# Fitting a minibinder to an excisionase family protein

A protein surface that mixes nonpolar and charged groups poses a double problem: a partner must displace water from the first while leaving the second in tolerable surroundings. Here the surface belongs to an excisionase family DNA binding protein from Actinomycetes, and the partner is a helical minibinder of 82 residues.

Target sequence: MTAHRTTEQRHSPGDLLLTVAQAGEYLGTSERFIRRLITERRIGYVKVGKYVRLERTTLDAFVK

Starting binder: MPVSKADRDFVEDVIGNGRRLLKEVKADPSPSVKDIAKDHISRRIALLKIEARRLRRNKNFVRLAKKAIKIAEKLKKEVEAQ

Co-folded model of the target and the binder:
């Protein structure tokens, strides 16, 4: 599950993969809480090299 | 059972962020700013409900979460009224 980041500065593609900090802001919570969810295996994520990214659709599904 | 610091901080951050959003809307009550603020507050309420369900056996946390949800819903109504 490794992908290179080649996303153009576009509304849709840039909004689909969020850093952990961006995911926290998106859900209205801290980066620490997002890392807690990852550690507790309560949310899915992808790795881009060594970096963790979260899909916006995954975040939307978590709060449903 | 006592509420952990992490769980208490989470609840407090939800309320604090909602108050910050209301201040931003008061400074600029345009429809788009109001819509964004309401959406963000609603997402935080959903997180409180998720955690209250997960931690349902901790009656102190459930009580804290319910109080915070009421505060956040009031903040959302205040945003709408701007």
């Amino acid at each position: 599950m490794t992908a290179h980041r080649t996303t153009e500065q576009r509304h849709s593609p840039g909004d689909l993969l969020l850093t952990v900090a961006q995911a926290g802001e998106y859900l209205g919570t801290s980066e620490r809480f997002i890392r807690r969810l990852i550690t507790e295996r309560r949310i899915g994520y992808v790795k881009v090299g060594k970096y963790v990214r979260l899909e916006r659709t995954t975040l939307d599904a978590f709060v449903k | 059972m006592p509420v952990s610091k992490a769980d208490r901080d989470f609840v407090e951050d939800v309320i604090g962020n909602g108050r910050r959003l209301l201040k931003e809307v008061k400074a600029d009550p345009s429809p788009s700013v109001k819509d964004i603020a309401k959406d963000h507050i609603s997402r935080r309420i959903a997180l409180l409900k998720i955690e209250a369900r997960r931690l349902r056996r901790n009656k102190n946390f459930v009580r804290l979460a319910k109080k915070a949800i009421k505060i956040a819903e009031k903040l959302k109504k205040e945003v709408e009224a701007q």

Every structure and outcome below reflects a computational model's picture of the interface, and none has been measured in a laboratory. Each mutant is made from the current lead, initially the starting binder, and compared with it. All mutations are in the binder.

## 1. Glu51→Arg

Glu51→Arg is predicted to weaken binding. In helix 2, the glutamate rests against target Phe33 and forms a salt bridge with target Arg42. The mutant has no reliable bound arrangement, plausibly because charge reversal turns attraction into repulsion.

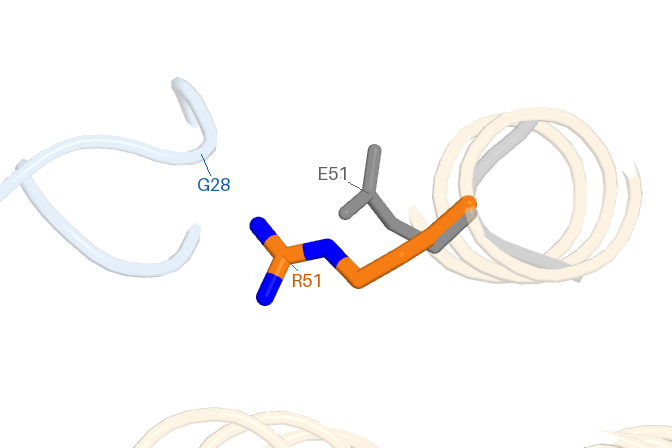
Glu51→Arg near target Gly28, with the old binder overlaid on the new pose, the old side chain gray, the new orange and the target blue. Here and below, any dashes link polar atoms that lie close in one sampled model; the text counts only contacts that most of the models share.

## 2. Arg43→Met and Ile50→Val

Arg43→Met with Ile50→Val gives a predicted loss. In the lead's helix 2, Arg43 grazes target Tyr26 and Leu27, while Ile50 lies against target Phe62 and Val63. The mutant cannot be placed with confidence, and this comparison does not separate the two mutations.

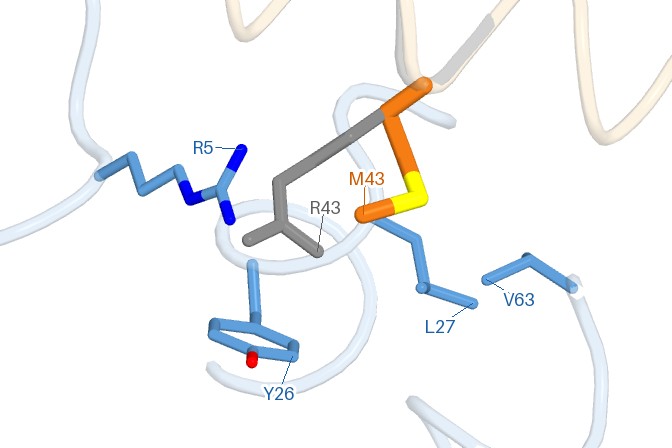
Arg43→Met near target Arg5, Tyr26, Leu27 and Val63, with the old binder overlaid on the new pose.

## 3. Arg43→Met

Alone, Arg43→Met is predicted to weaken binding. Placement again becomes uncertain, so the preceding loss need not involve the valine. The arginine's faint contact with target Tyr26 and Leu27 does not explain its importance.

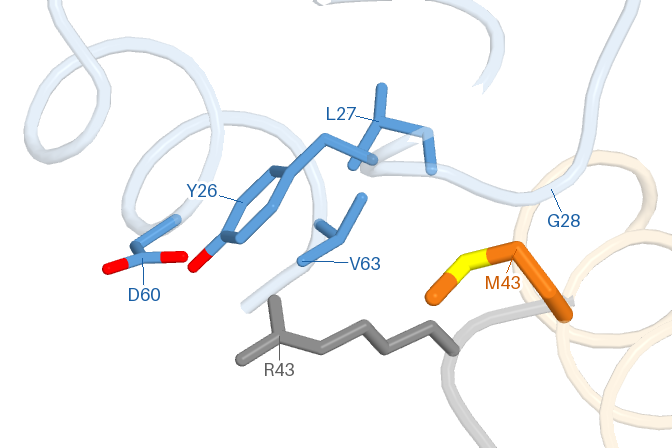
Arg43→Met with target Tyr26, Leu27, Gly28, Asp60 and Val63.

## 4. Arg54→Tyr, Arg57→Lys and Lys59→Pro

Together, Arg54→Tyr, Arg57→Lys and Lys59→Pro bring a large predicted gain, and all three enter the current lead. Binder Arg54, in helix 2, holds a positive charge near target Arg36 and Arg42. The neutral tyrosine lies against target Glu40 and Arg42, probably relieving repulsion while preserving contact.

Binder positions 57, in a loop, and 59, in helix 3, make no lasting contact before or after. Elsewhere, binder Asn17 replaces Arg44 in hydrogen bonding to the backbone of target Gly28, and binder Phe10 reaches target Thr29. The gain belongs to the mutations as a set.

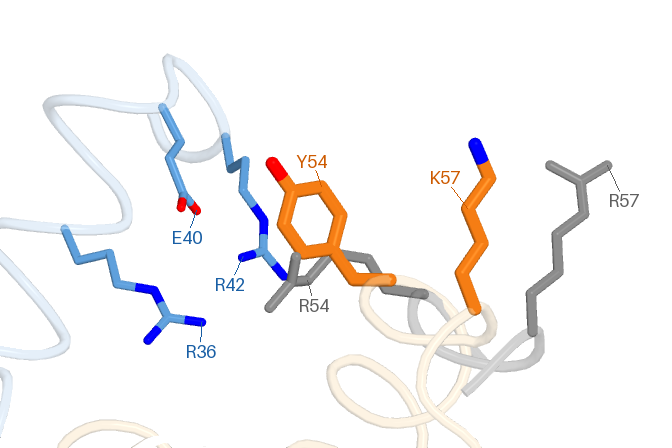
Arg54→Tyr and Arg57→Lys with target Arg36, Glu40 and Arg42.

## 5. Ile50→Val and Ala52→Gly

Ile50→Val with Ala52→Gly is predicted to strengthen binding, and both helix 2 mutations are kept. In the preceding lead, Ile50 touches target Phe62; the smaller valine meets Val63 as well, perhaps by letting the helix settle differently. Position 52 stays out of contact. The gain comes despite lost interactions, including a salt bridge between binder Glu51 and target Arg36.

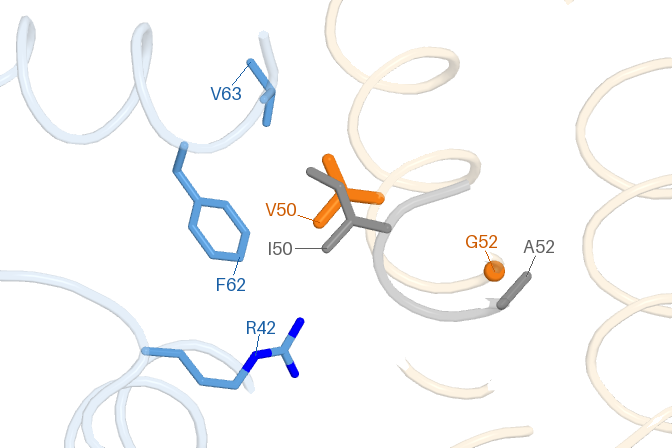
Ile50→Val and Ala52→Gly with target Arg42, Phe62 and Val63.

## 6. Phe10→Leu and Asp13→Ser

Phe10→Leu and Asp13→Ser, both in helix 1, produce a large predicted loss. The phenylalanine spans target Thr29 and Phe33, whereas leucine retains only Phe33. The aspartate skims the target loop from Gly28 to Ser30, and serine skims only Gly28. Binder Asn17 also loses its hydrogen bond, suggesting a looser hold on this loop.

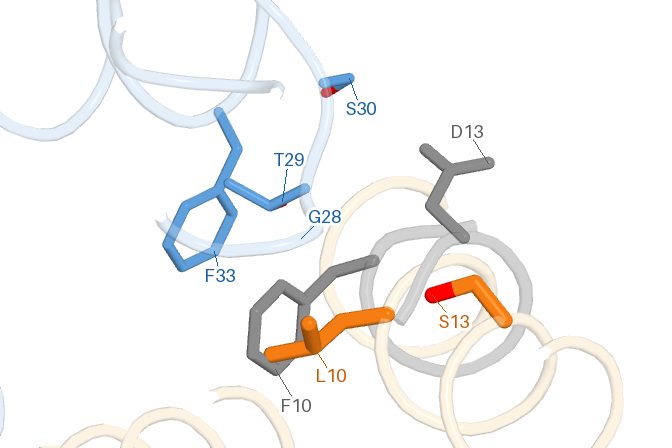
Phe10→Leu and Asp13→Ser with target Gly28, Thr29, Ser30 and Phe33.

## 7. Asp13→Tyr and Glu73→Lys

Asp13→Tyr with Glu73→Lys yields a predicted gain and becomes the current lead. Where aspartate only brushes target Gly28, Thr29 and Ser30, tyrosine settles against them, although binder Phe10 gives up Thr29. A broad ring covering the loop is a likely explanation. Position 73, in helix 3, makes no steady contact, but its contribution cannot be excluded.

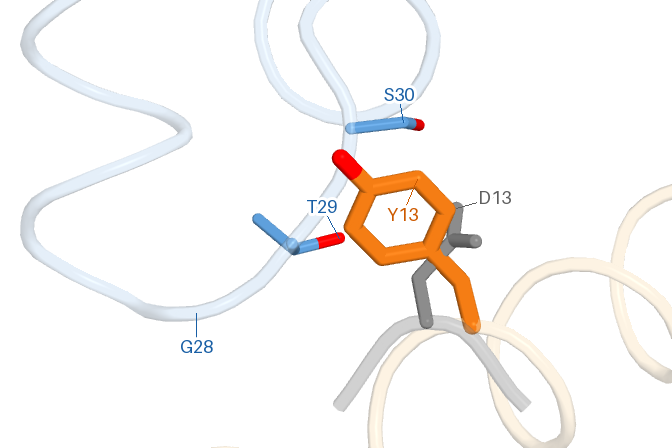
Asp13→Tyr with target Gly28, Thr29 and Ser30.

## 8. Phe10→Met and Tyr54→Asn

Phe10→Met and Tyr54→Asn are together predicted to weaken binding greatly. Methionine still meets target Phe33, and asparagine still meets target Arg42, so the contacts alone do not explain the loss. Both mutations remove an aromatic ring, whose flat face may fit better than either replacement.

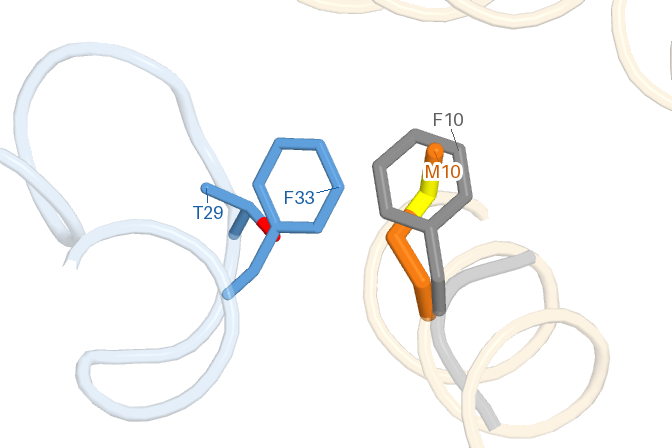
Phe10→Met with target Thr29 and Phe33.

## 9. Val50→Ile

The reversion Val50→Ile gives a predicted loss, which supports a role for valine in the gain of mutant 5. Either side chain touches target Phe62 and Val63. With isoleucine, binder Glu51 regains its salt bridge to target Arg36 but also approaches the like charge of target Glu40. The extra carbon may shift the helix unfavorably.

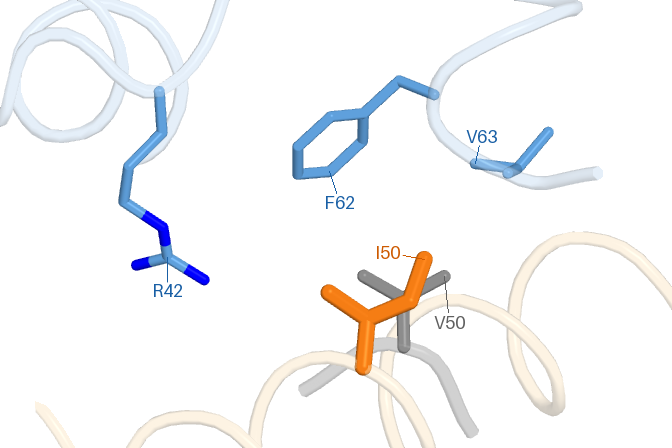
Val50→Ile with target Arg42, Phe62 and Val63.

## 10. Tyr13→Glu and Leu47→Arg

For Tyr13→Glu with Leu47→Arg, the predicted loss is large. In the lead, Tyr13 covers the target loop, and Leu47, in helix 2, nestles among target Leu27, Thr29, Phe62 and Val63. With charges at both packing positions, no dependable complex emerges.

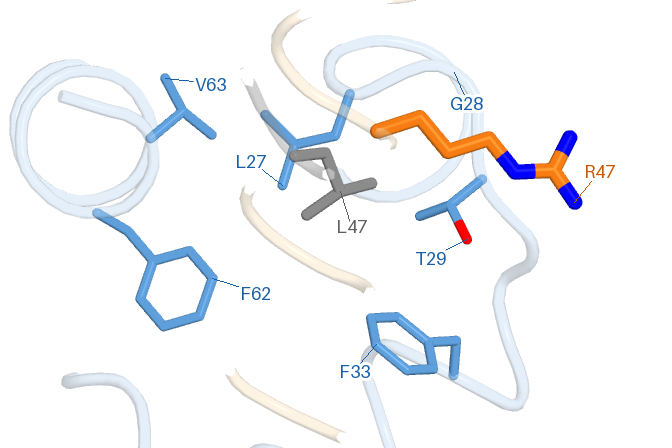
Leu47→Arg with target Leu27, Gly28, Thr29, Phe33, Phe62 and Val63.

## 11. Asp7→Glu and Tyr13→Arg

Asp7→Glu plus Tyr13→Arg is predicted to weaken binding sharply. Binder Asp7, in helix 1, forms a salt bridge with target Arg36. Glutamate keeps the charge but lengthens its reach, while arginine replaces the ring over the target loop. Either could account for the mutant's uncertain placement.

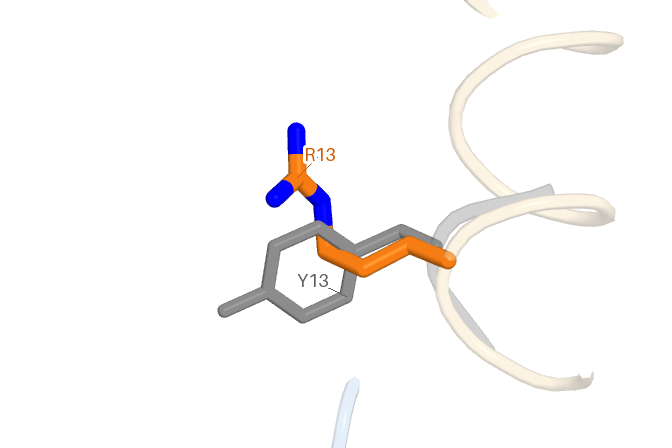
Tyr13→Arg, with the old binder overlaid on the new pose and no target residue near enough to draw.

## 12. Tyr13→Glu and Tyr54→Arg

Combining Tyr13→Glu with Tyr54→Arg causes a large predicted loss. The glutamate gains a hydrogen bond to target Ser30 but no longer covers Gly28 and Thr29. The arginine returns positive charge to the vicinity of target Arg36 and Arg42. The new hydrogen bond apparently cannot offset these changes.

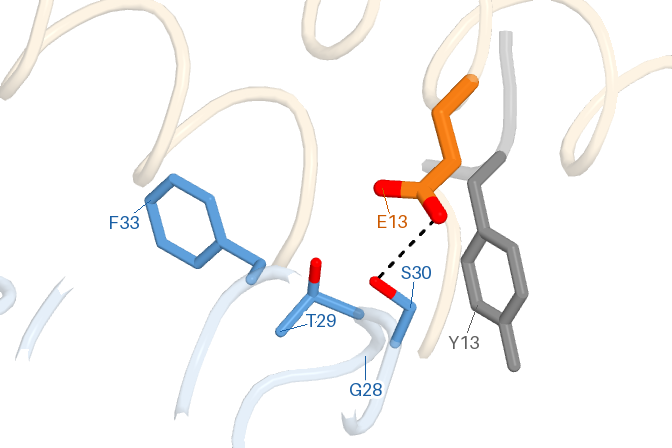
Tyr13→Glu with target Gly28, Thr29, Ser30 and Phe33.

## 13. Leu47→Arg

By itself, Leu47→Arg is predicted to weaken binding greatly. The leucine's seat among target Leu27, Thr29, Phe62 and Val63 is mostly nonpolar, and the mutant finds no convincing fit. Burying a bulky charged group there probably costs hydration that nothing repays. This mutation would suffice to explain mutant 10.

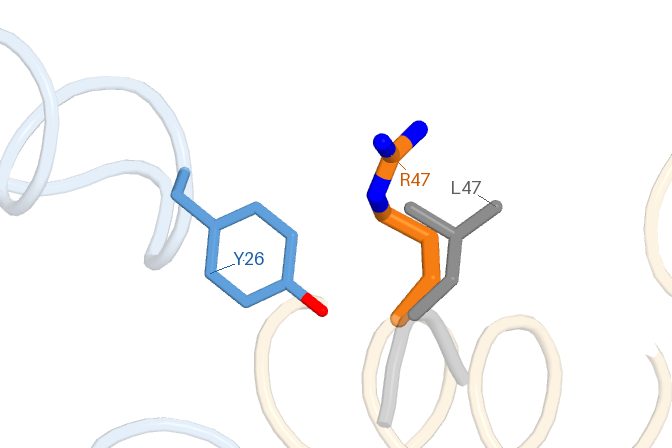
Leu47→Arg near target Tyr26, with the old binder overlaid on the new pose.

## 14. Asp7→Phe and Phe10→Ile

Asp7→Phe with Phe10→Ile leads to a large predicted loss. One mutation removes the charge that pairs with target Arg36, and the other removes the ring that meets target Phe33. The binder's position becomes unreliable, and the share of each mutation is unknown.

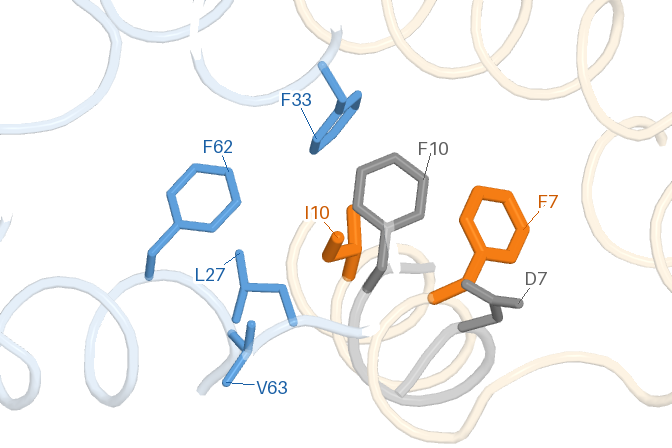
Asp7→Phe and Phe10→Ile with target Leu27, Phe33, Phe62 and Val63, the old binder overlaid on the new pose.

## 15. Tyr54→Arg

Tyr54→Arg alone incurs a large predicted loss. The arginine still leans on target Arg42, but its charge sits close to both that residue and target Arg36. This isolated reversion supports the inference that relief of repulsion at position 54 contributes to the gain in mutant 4.

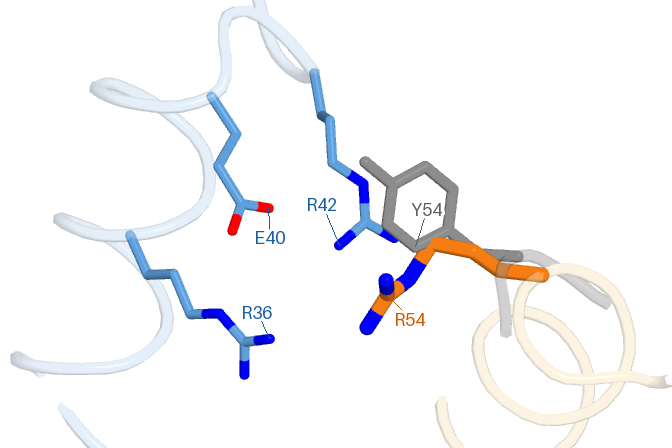
Tyr54→Arg with target Arg36, Glu40 and Arg42.

## 16. Tyr13→Asp and Val50→Ile

The double reversion Tyr13→Asp and Val50→Ile is predicted to weaken binding severely. Aspartate only grazes the target loop that tyrosine covers, while isoleucine keeps contact with target Phe62 and Val63. Because Val50→Ile alone costs less, losing the ring probably adds to the damage.

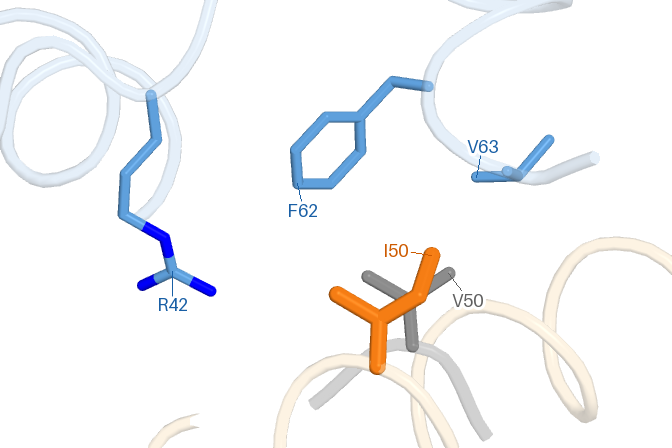
Val50→Ile with target Arg42, Phe62 and Val63.

## 17. Arg44→Ile

Arg44→Ile gives a predicted gain and is carried forward. Both side chains at this helix 2 position touch target Gly28. Binder Leu47 exchanges target Leu27 for Phe33, and binder Tyr13 releases Gly28. These shifts do not clearly explain the gain, though a compact nonpolar group may suit a spot where arginine no longer makes its backbone hydrogen bond.

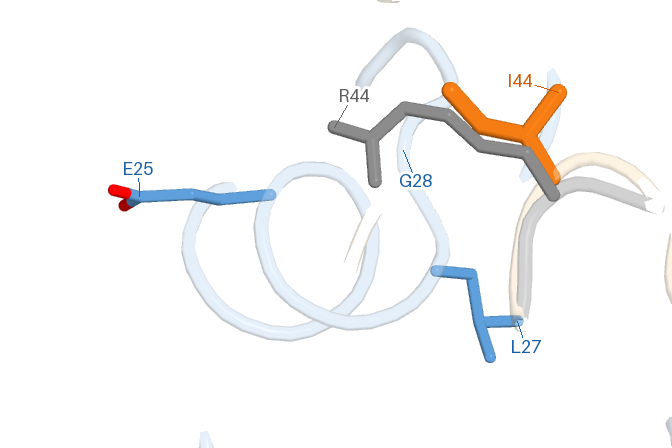
Arg44→Ile with target Glu25, Leu27 and Gly28.

## The resulting design

Mutant 17 is the best design overall, with a confidently modelled interface and a large predicted gain over the start. It carries Asp13→Tyr, Arg44→Ile, Ile50→Val, Ala52→Gly, Arg54→Tyr, Arg57→Lys, Lys59→Pro and Glu73→Lys.

Final binder: MPVSKADRDFVEYVIGNGRRLLKEVKADPSPSVKDIAKDHISRIIALLKVEGRYLRKNPNFVRLAKKAIKIAKKLKKEVEAQ

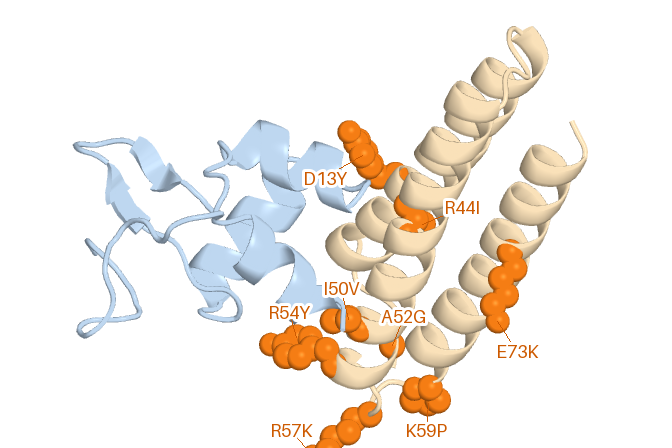
The whole final complex, with the target pale blue, the binder pale orange and side chains that differ from the start as orange spheres.

## What this target asks of a binder

The predictions favor a nonpolar center on helix 2: binder Leu47 against target Thr29, Phe33, Phe62 and Val63, valine over isoleucine at position 50, and isoleucine over arginine at 44. On helix 1 they favor aromatic rings, with Phe10 against target Phe33 and Tyr13 over target Thr29 and Ser30, although neither position is ever mutated alone.

Around this center, the favored design pairs binder Asp7 with target Arg36 and binder Glu51 with target Arg42, and it sets neutral Tyr54 beside the latter arginine. Binder Asn17 and Arg43 hydrogen bond to the target backbone at Gly28 and Tyr26, respectively.

The predictions argue against arginine at binder positions 47, 51 and 54, methionine at 43, and charged replacements for Tyr13. They favor close, uncharged packing at the center, with acidic or neutral side chains facing the target's arginines.